A patch of exposed hydrophobic side chains bordered by glutamates poses a double problem: a binder must cover the greasy surface while leaving the nearby carboxylates with water or polar partners. The target here, cytochrome b-c1 complex subunit 6 from Chytridiomycetes, presented such a site to a minibinder of 79 residues.

Target sequence: MPNDWNPAEDPKPKIETECAKSHHCGPFKAKLDACTDRVEGGEAGEETCVEEFFDLMECVNHCAADKLFARLK

Starting binder: GNHASKFKSKKAMRAWERREMRKLYEQARSDFEKLKDKISPKTVKKMEAILEKLEKAIPASFEAFRDPMTEWMNTLANI

Structure prediction before any mutation:
């Protein structure tokens, strides 16, 4: 069953880029993933992952743009 | 984390969220303007659609912004 996604579900996209896994941004992704696990596991109470998300996006945004623009000169 | 507890009010929290979303959107728009003449028309169209979703999400909610922003970053990384 070659199905690495299911259109009948409402999947939430996850960031899996090289920048998100990099030495520089990886700690931010780890924090977001840990927060996501708590929230989805039902043990978070009023916790959200808003701050973790924005922290990761700021890091990855700079990393991805830097790499891309270097290639495109 | 306990995001809401850091703010004196829900209004202050929502204002902070809109500022952060606006920052990411403006950076994404700026990057797109620098790229659009250097990438395929198909990719330009896809990126414009994502930017529209991001812009509409800012006055709506963080939950509306999160998924399009993730799509943006994944699309950018694969150019």

All structures and binding outcomes below are predictions, with no experimental measurements behind them. Residues belong to the binder unless marked as the target's.

At the start, binder helices 1 and 3 lay against target F53, F54, M57, L68 and F69, and helix 3 also reached the target loop around P13. The N-terminal loop met the acidic edge at target E47, E51 and E52. Each variant was built on the current lead, initially this design, and its mutations were kept only if it ranked higher.

With W16M and M21Y, the binder was expected to bind less tightly. Both original side chains rested on target F54. Y21 stayed there, but M16 contacted target E51 instead, and G1 lost its hydrogen bonds to the acidic edge. Either disturbance could have mattered, and neither mutation was tested alone.

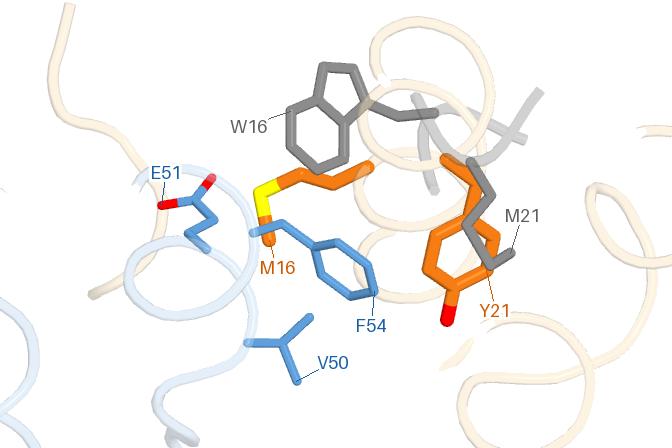
W16M and M21Y near target V50, E51 and F54, with old side chains gray, new ones orange and target residues blue. Dashes in these pictures mark polar contacts in a single prediction; some don't hold up in repeat predictions, and the text doesn't count them.

The W16M and F62Y variant and the current lead were predicted to bind about equally. This time M16 stayed on target F54, while Y62 covered target V50, F53 and F54 as phenylalanine had. Tryptophan thus appeared dispensable at position 16.

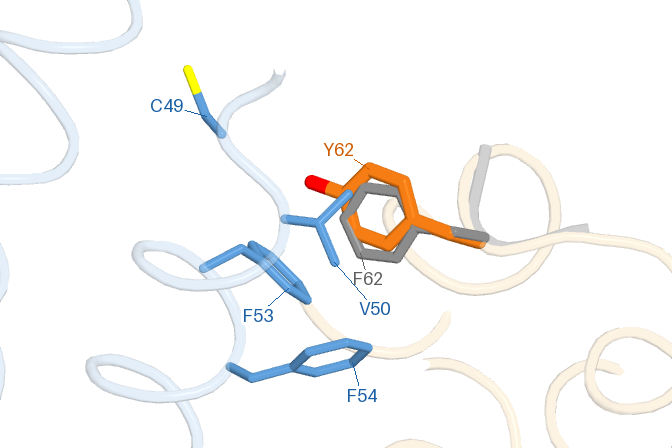
F62Y beside target C49, V50, F53 and F54.

The Q27L and F62D variant was expected to hold the target about as tightly as the current lead. Position 27 still only grazed target N61. D62 kept target V50 but gave up target F53 and F54. Replacing a ring with a charge beside a hydrophobic patch is usually costly, and the contacts did not explain this tolerance.

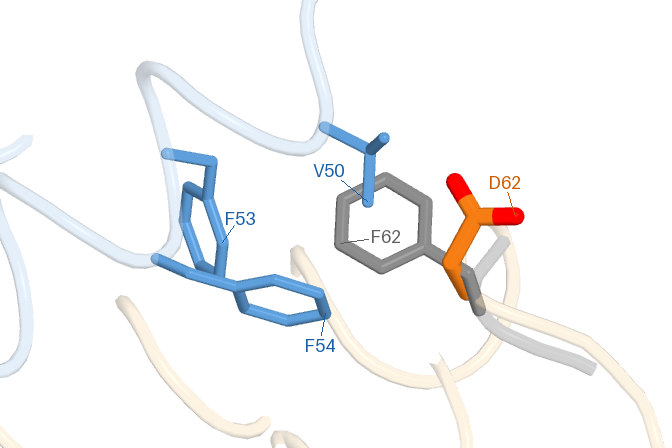
F62D beside target V50, F53 and F54.

Once L24W and N74T were introduced, predicted binding became neither tighter nor weaker. W24 left target F54, reached target N61 and hydrogen-bonded to the backbone of target M57. T74 lost the hydrogen bond that asparagine had made to the backbone of target K14, so gains and losses may have cancelled.

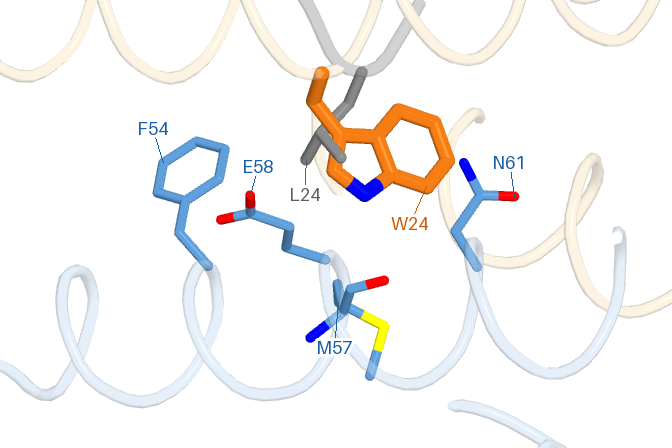
L24W among target F54, M57, E58 and N61.

Together, D31I and F62L left the computed affinity essentially unaltered. I31 settled on target A65, which aspartate had only brushed, while the smaller L62 retained target V50 and F54 but lost target F53. Hydrophobic contact seemed merely to have been redistributed.

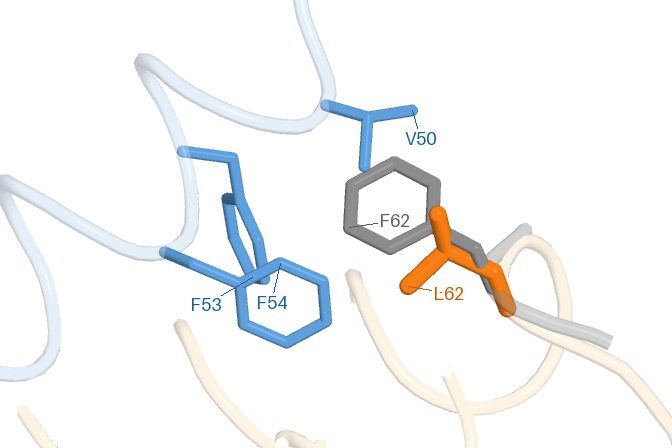
F62L beside target V50, F53 and F54.

With L24F and D31Y, the binder was expected to bind about as tightly as before. F24 exchanged target F54 for target N61. Y31 reached much further than aspartate, lying against target N61, A65 and F69 and hydrogen-bonding to target H62. Elsewhere, G1 lost its bond to target T48, a reminder that local gains can come with distant losses.

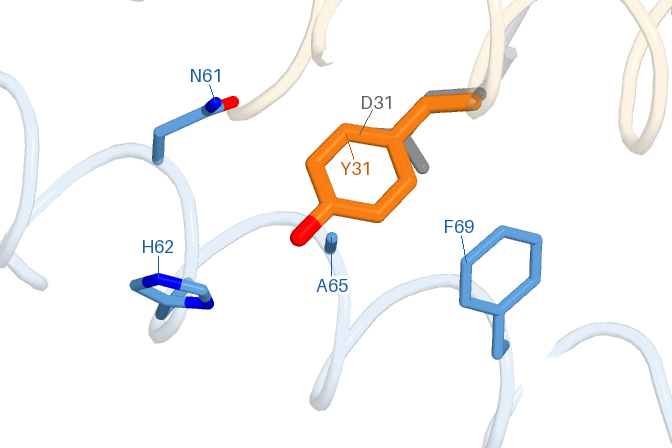
D31Y among target N61, H62, A65 and F69.

Set against the current lead, the F62L and T70I variant was predicted to bind tighter, and both mutations were carried forward. I70 kept target P13 and I15 and traded target K14 for target F53, the ring that L62 vacated. Swapping a hydroxyl for hydrocarbon plausibly suited this nonpolar spot, although T70I was not tested alone.

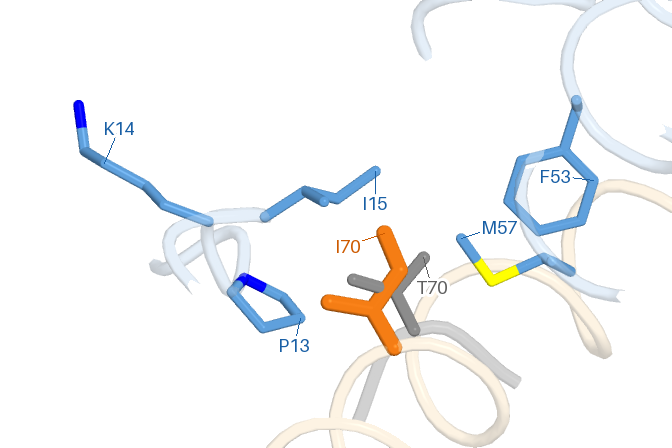
T70I among target P13, K14, I15, F53 and M57.

The K6Y and E63K variant was expected to bind far more weakly than the current lead. Y6 lost lysine's salt bridge to target E51, and H3 came away from target V50 and E51. K63 removed a like-charge pairing with target D4, but also the packing there. A loosened N-terminal loop was one possible cause.

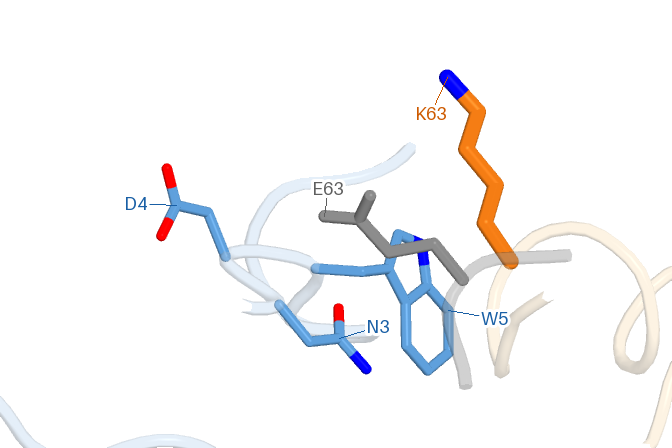
E63K near target N3, D4 and W5.

Once K6A and M73L were introduced, the modelled binder was neither stronger nor weaker. A6 also gave up the salt bridge, so that loss alone was unlikely to explain the preceding result. L73 kept methionine's contacts with target M57 and V60, while exchanging target I15 and T17 for target N61.

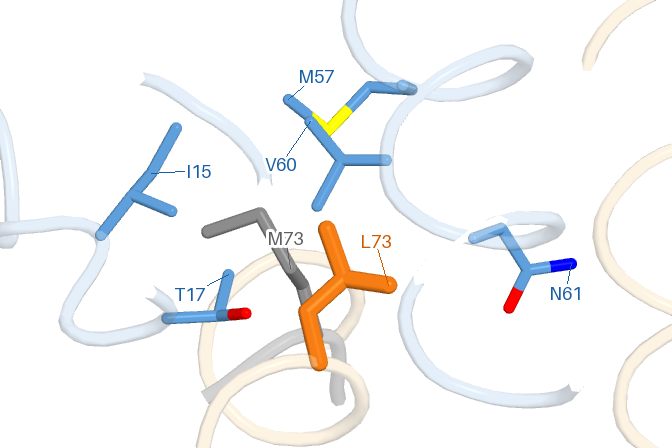
M73L among target I15, T17, M57, V60 and N61.

The A77Y mutation decreased the binder's predicted affinity. Alanine had scarcely reached the target, whereas tyrosine lay along target E16, T17 and E18 and hydrogen-bonded to the last of these. However, I70 lost target F53 and M73 lost target T17, suggesting that the bulky ring disturbed the seating of helix 3.

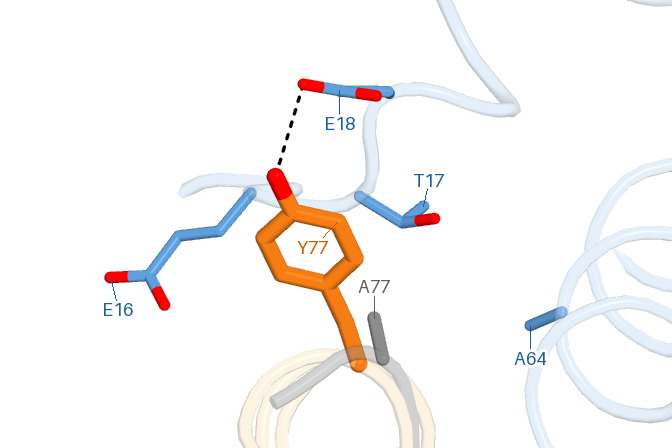
A77Y near target E16, T17, E18 and A64.

With L76G and A77G, the binder was expected to bind far less tightly. Leucine's packing against target A64 and A65 disappeared, and G77 made no lasting contact. Adjacent glycines also favor a flexible backbone, so the end of helix 3 may have been destabilized.

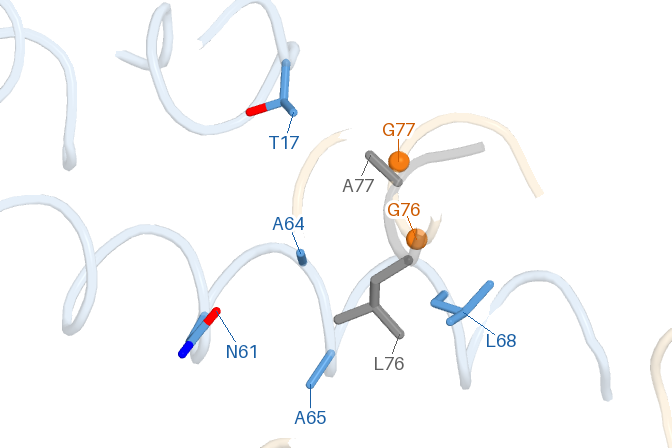
L76G and A77G near target T17, N61, A64, A65 and L68.

Compared with the current lead, the G1S and L35M variant bound tighter in the predictions, and replaced it. S1 preserved glycine's backbone hydrogen bonds to target E47, T48 and E52 and added a side-chain bond to target E51. M35 covered target L68 and F69 as leucine had, while I39 gained target L72. Either end of the interface could have supplied the benefit.

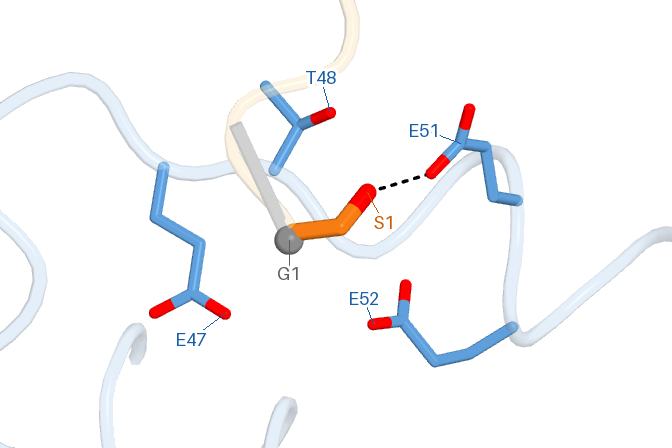
G1S beside target E47, T48, E51 and E52.

The S1Y and I79F variant was expected to bind far more weakly than the current lead. S1 had bonded to the acidic edge, and I79 had touched target L68 and bonded through its backbone to target R71. The variant could not be placed reliably on the target, so crowding by the terminal rings remained only a guess.

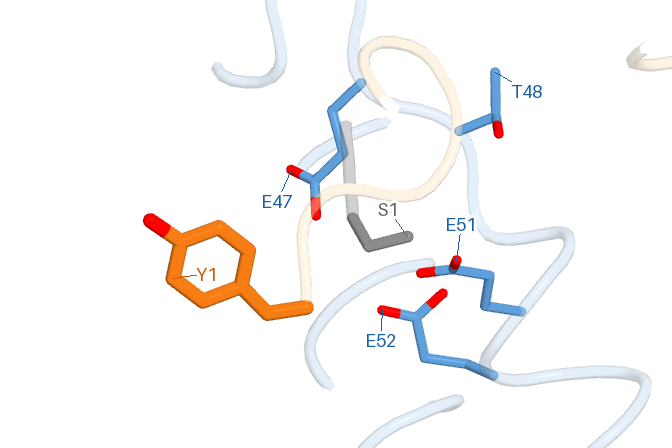
S1Y laid onto the earlier design's pose, beside target E47, T48, E51 and E52.

Once D31I and K34Y were introduced, predicted binding became much weaker. Position 31 moved from target F69 to target A65. Y34 kept lysine's contact with target F69 and added packing and a hydrogen bond at target L72, but M35 lost target F69 and I39 lost target L72. Since D31I had been tolerated in another pairing, suspicion fell on tyrosine displacing its neighbors.

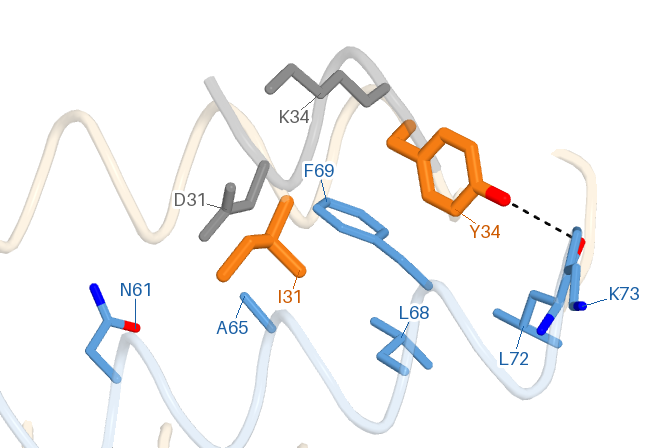
D31I and K34Y near target N61, A65, L68, F69, L72 and K73.

The S1N mutation lowered the computed affinity. Of serine's hydrogen bonds, asparagine retained only the backbone bond to target E47, and a new bond from H3 to target E51 evidently did not compensate. Polarity alone seemed insufficient here, perhaps because only a small residue let the backbone sit close.

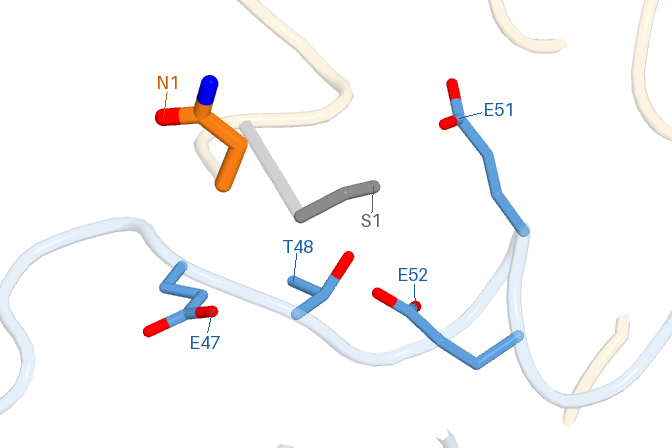
S1N beside target E47, T48, E51 and E52.

With M73V, the binder was expected to bind more tightly, and this became the current lead. Valine kept target V60 and N61 but no longer reached target M57. Its neighbors gained, with I70 meeting target M57, M69 meeting target N61, and W72 hydrogen-bonding to that same asparagine. The shorter side chain probably let helix 3 settle more snugly.

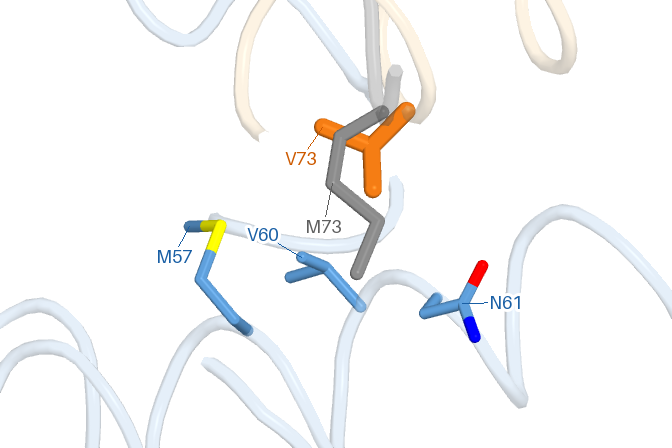
M73V beside target M57, V60 and N61.

The E63D and I70T variant and the current lead were predicted to bind about the same. D63 lost glutamate's contact with target W5, and T70 gave up target F53 and M57 while regaining target K14. The contacts did not explain why this cost so little, and the result cautioned against crediting the earlier gain to I70 alone.

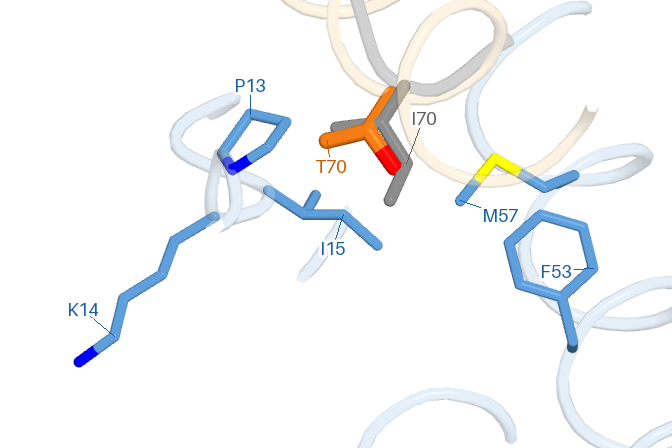
I70T among target P13, K14, I15, F53 and M57.

The Q27S and L62F variant was expected to bind more tightly than the current lead, and both mutations were kept. S27 hydrogen-bonded to target N61, which glutamine had only skimmed. The restored F62 covered target V50, F53 and F54, as leucine had in this background, though without reaching target W5. F65 also gained target F54. The polar and aromatic contributions could not be separated.

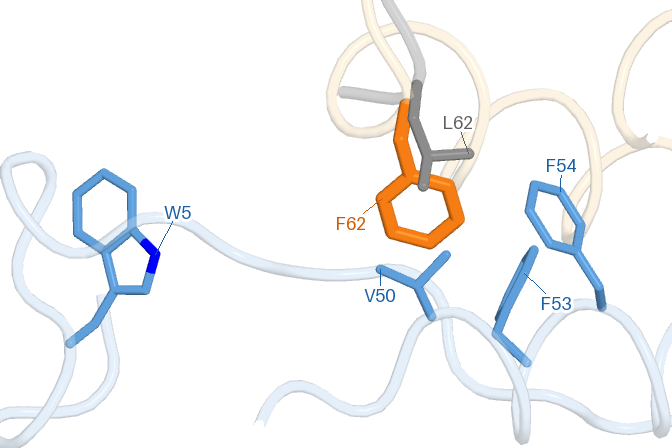
L62F beside target W5, V50, F53 and F54.

That variant was the best overall, ranking far above the start in predicted binding, with a confidently modelled interface. It carried G1S, Q27S, L35M, T70I and M73V.

Final binder: SNHASKFKSKKAMRAWERREMRKLYESARSDFEKMKDKISPKTVKKMEAILEKLEKAIPASFEAFRDPMIEWVNTLANI

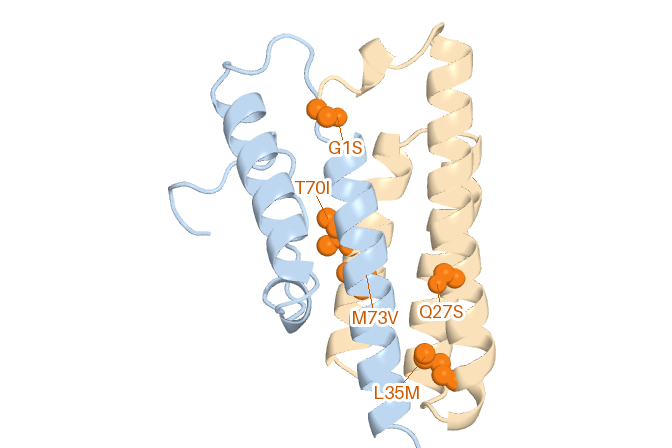
The whole final complex, with the target pale blue, the binder pale orange and side chains that differ from the start as orange spheres.

For this target, the predictions favored a hydrophobic center with well-placed polar partners. W16, M21, L24, F62, F65, M69 and I70 covered target F53, F54 and M57, although positions 16, 24, 62 and 70 tolerated substitutions in paired variants. At position 73, compact valine was preferred to methionine, the only gain traced to a single mutation. Aliphatic M35, I39, L76 and I79 covered the stretch from target A64 to L72. On the polar side, the favored design offered a small serine at position 1 to the acidic edge, and hydrogen bonds from S27 and W72 to target N61.

The predictions disfavored larger residues at position 1, tyrosine at 77 and paired glycines at 76 and 77. Tyrosine at 6, 21 or 34 and phenylalanine at 79 also appeared in lower-ranked variants, though always with another mutation. Overall, they favored side chains that fitted alongside their neighbors over bulk added to reach more of the target.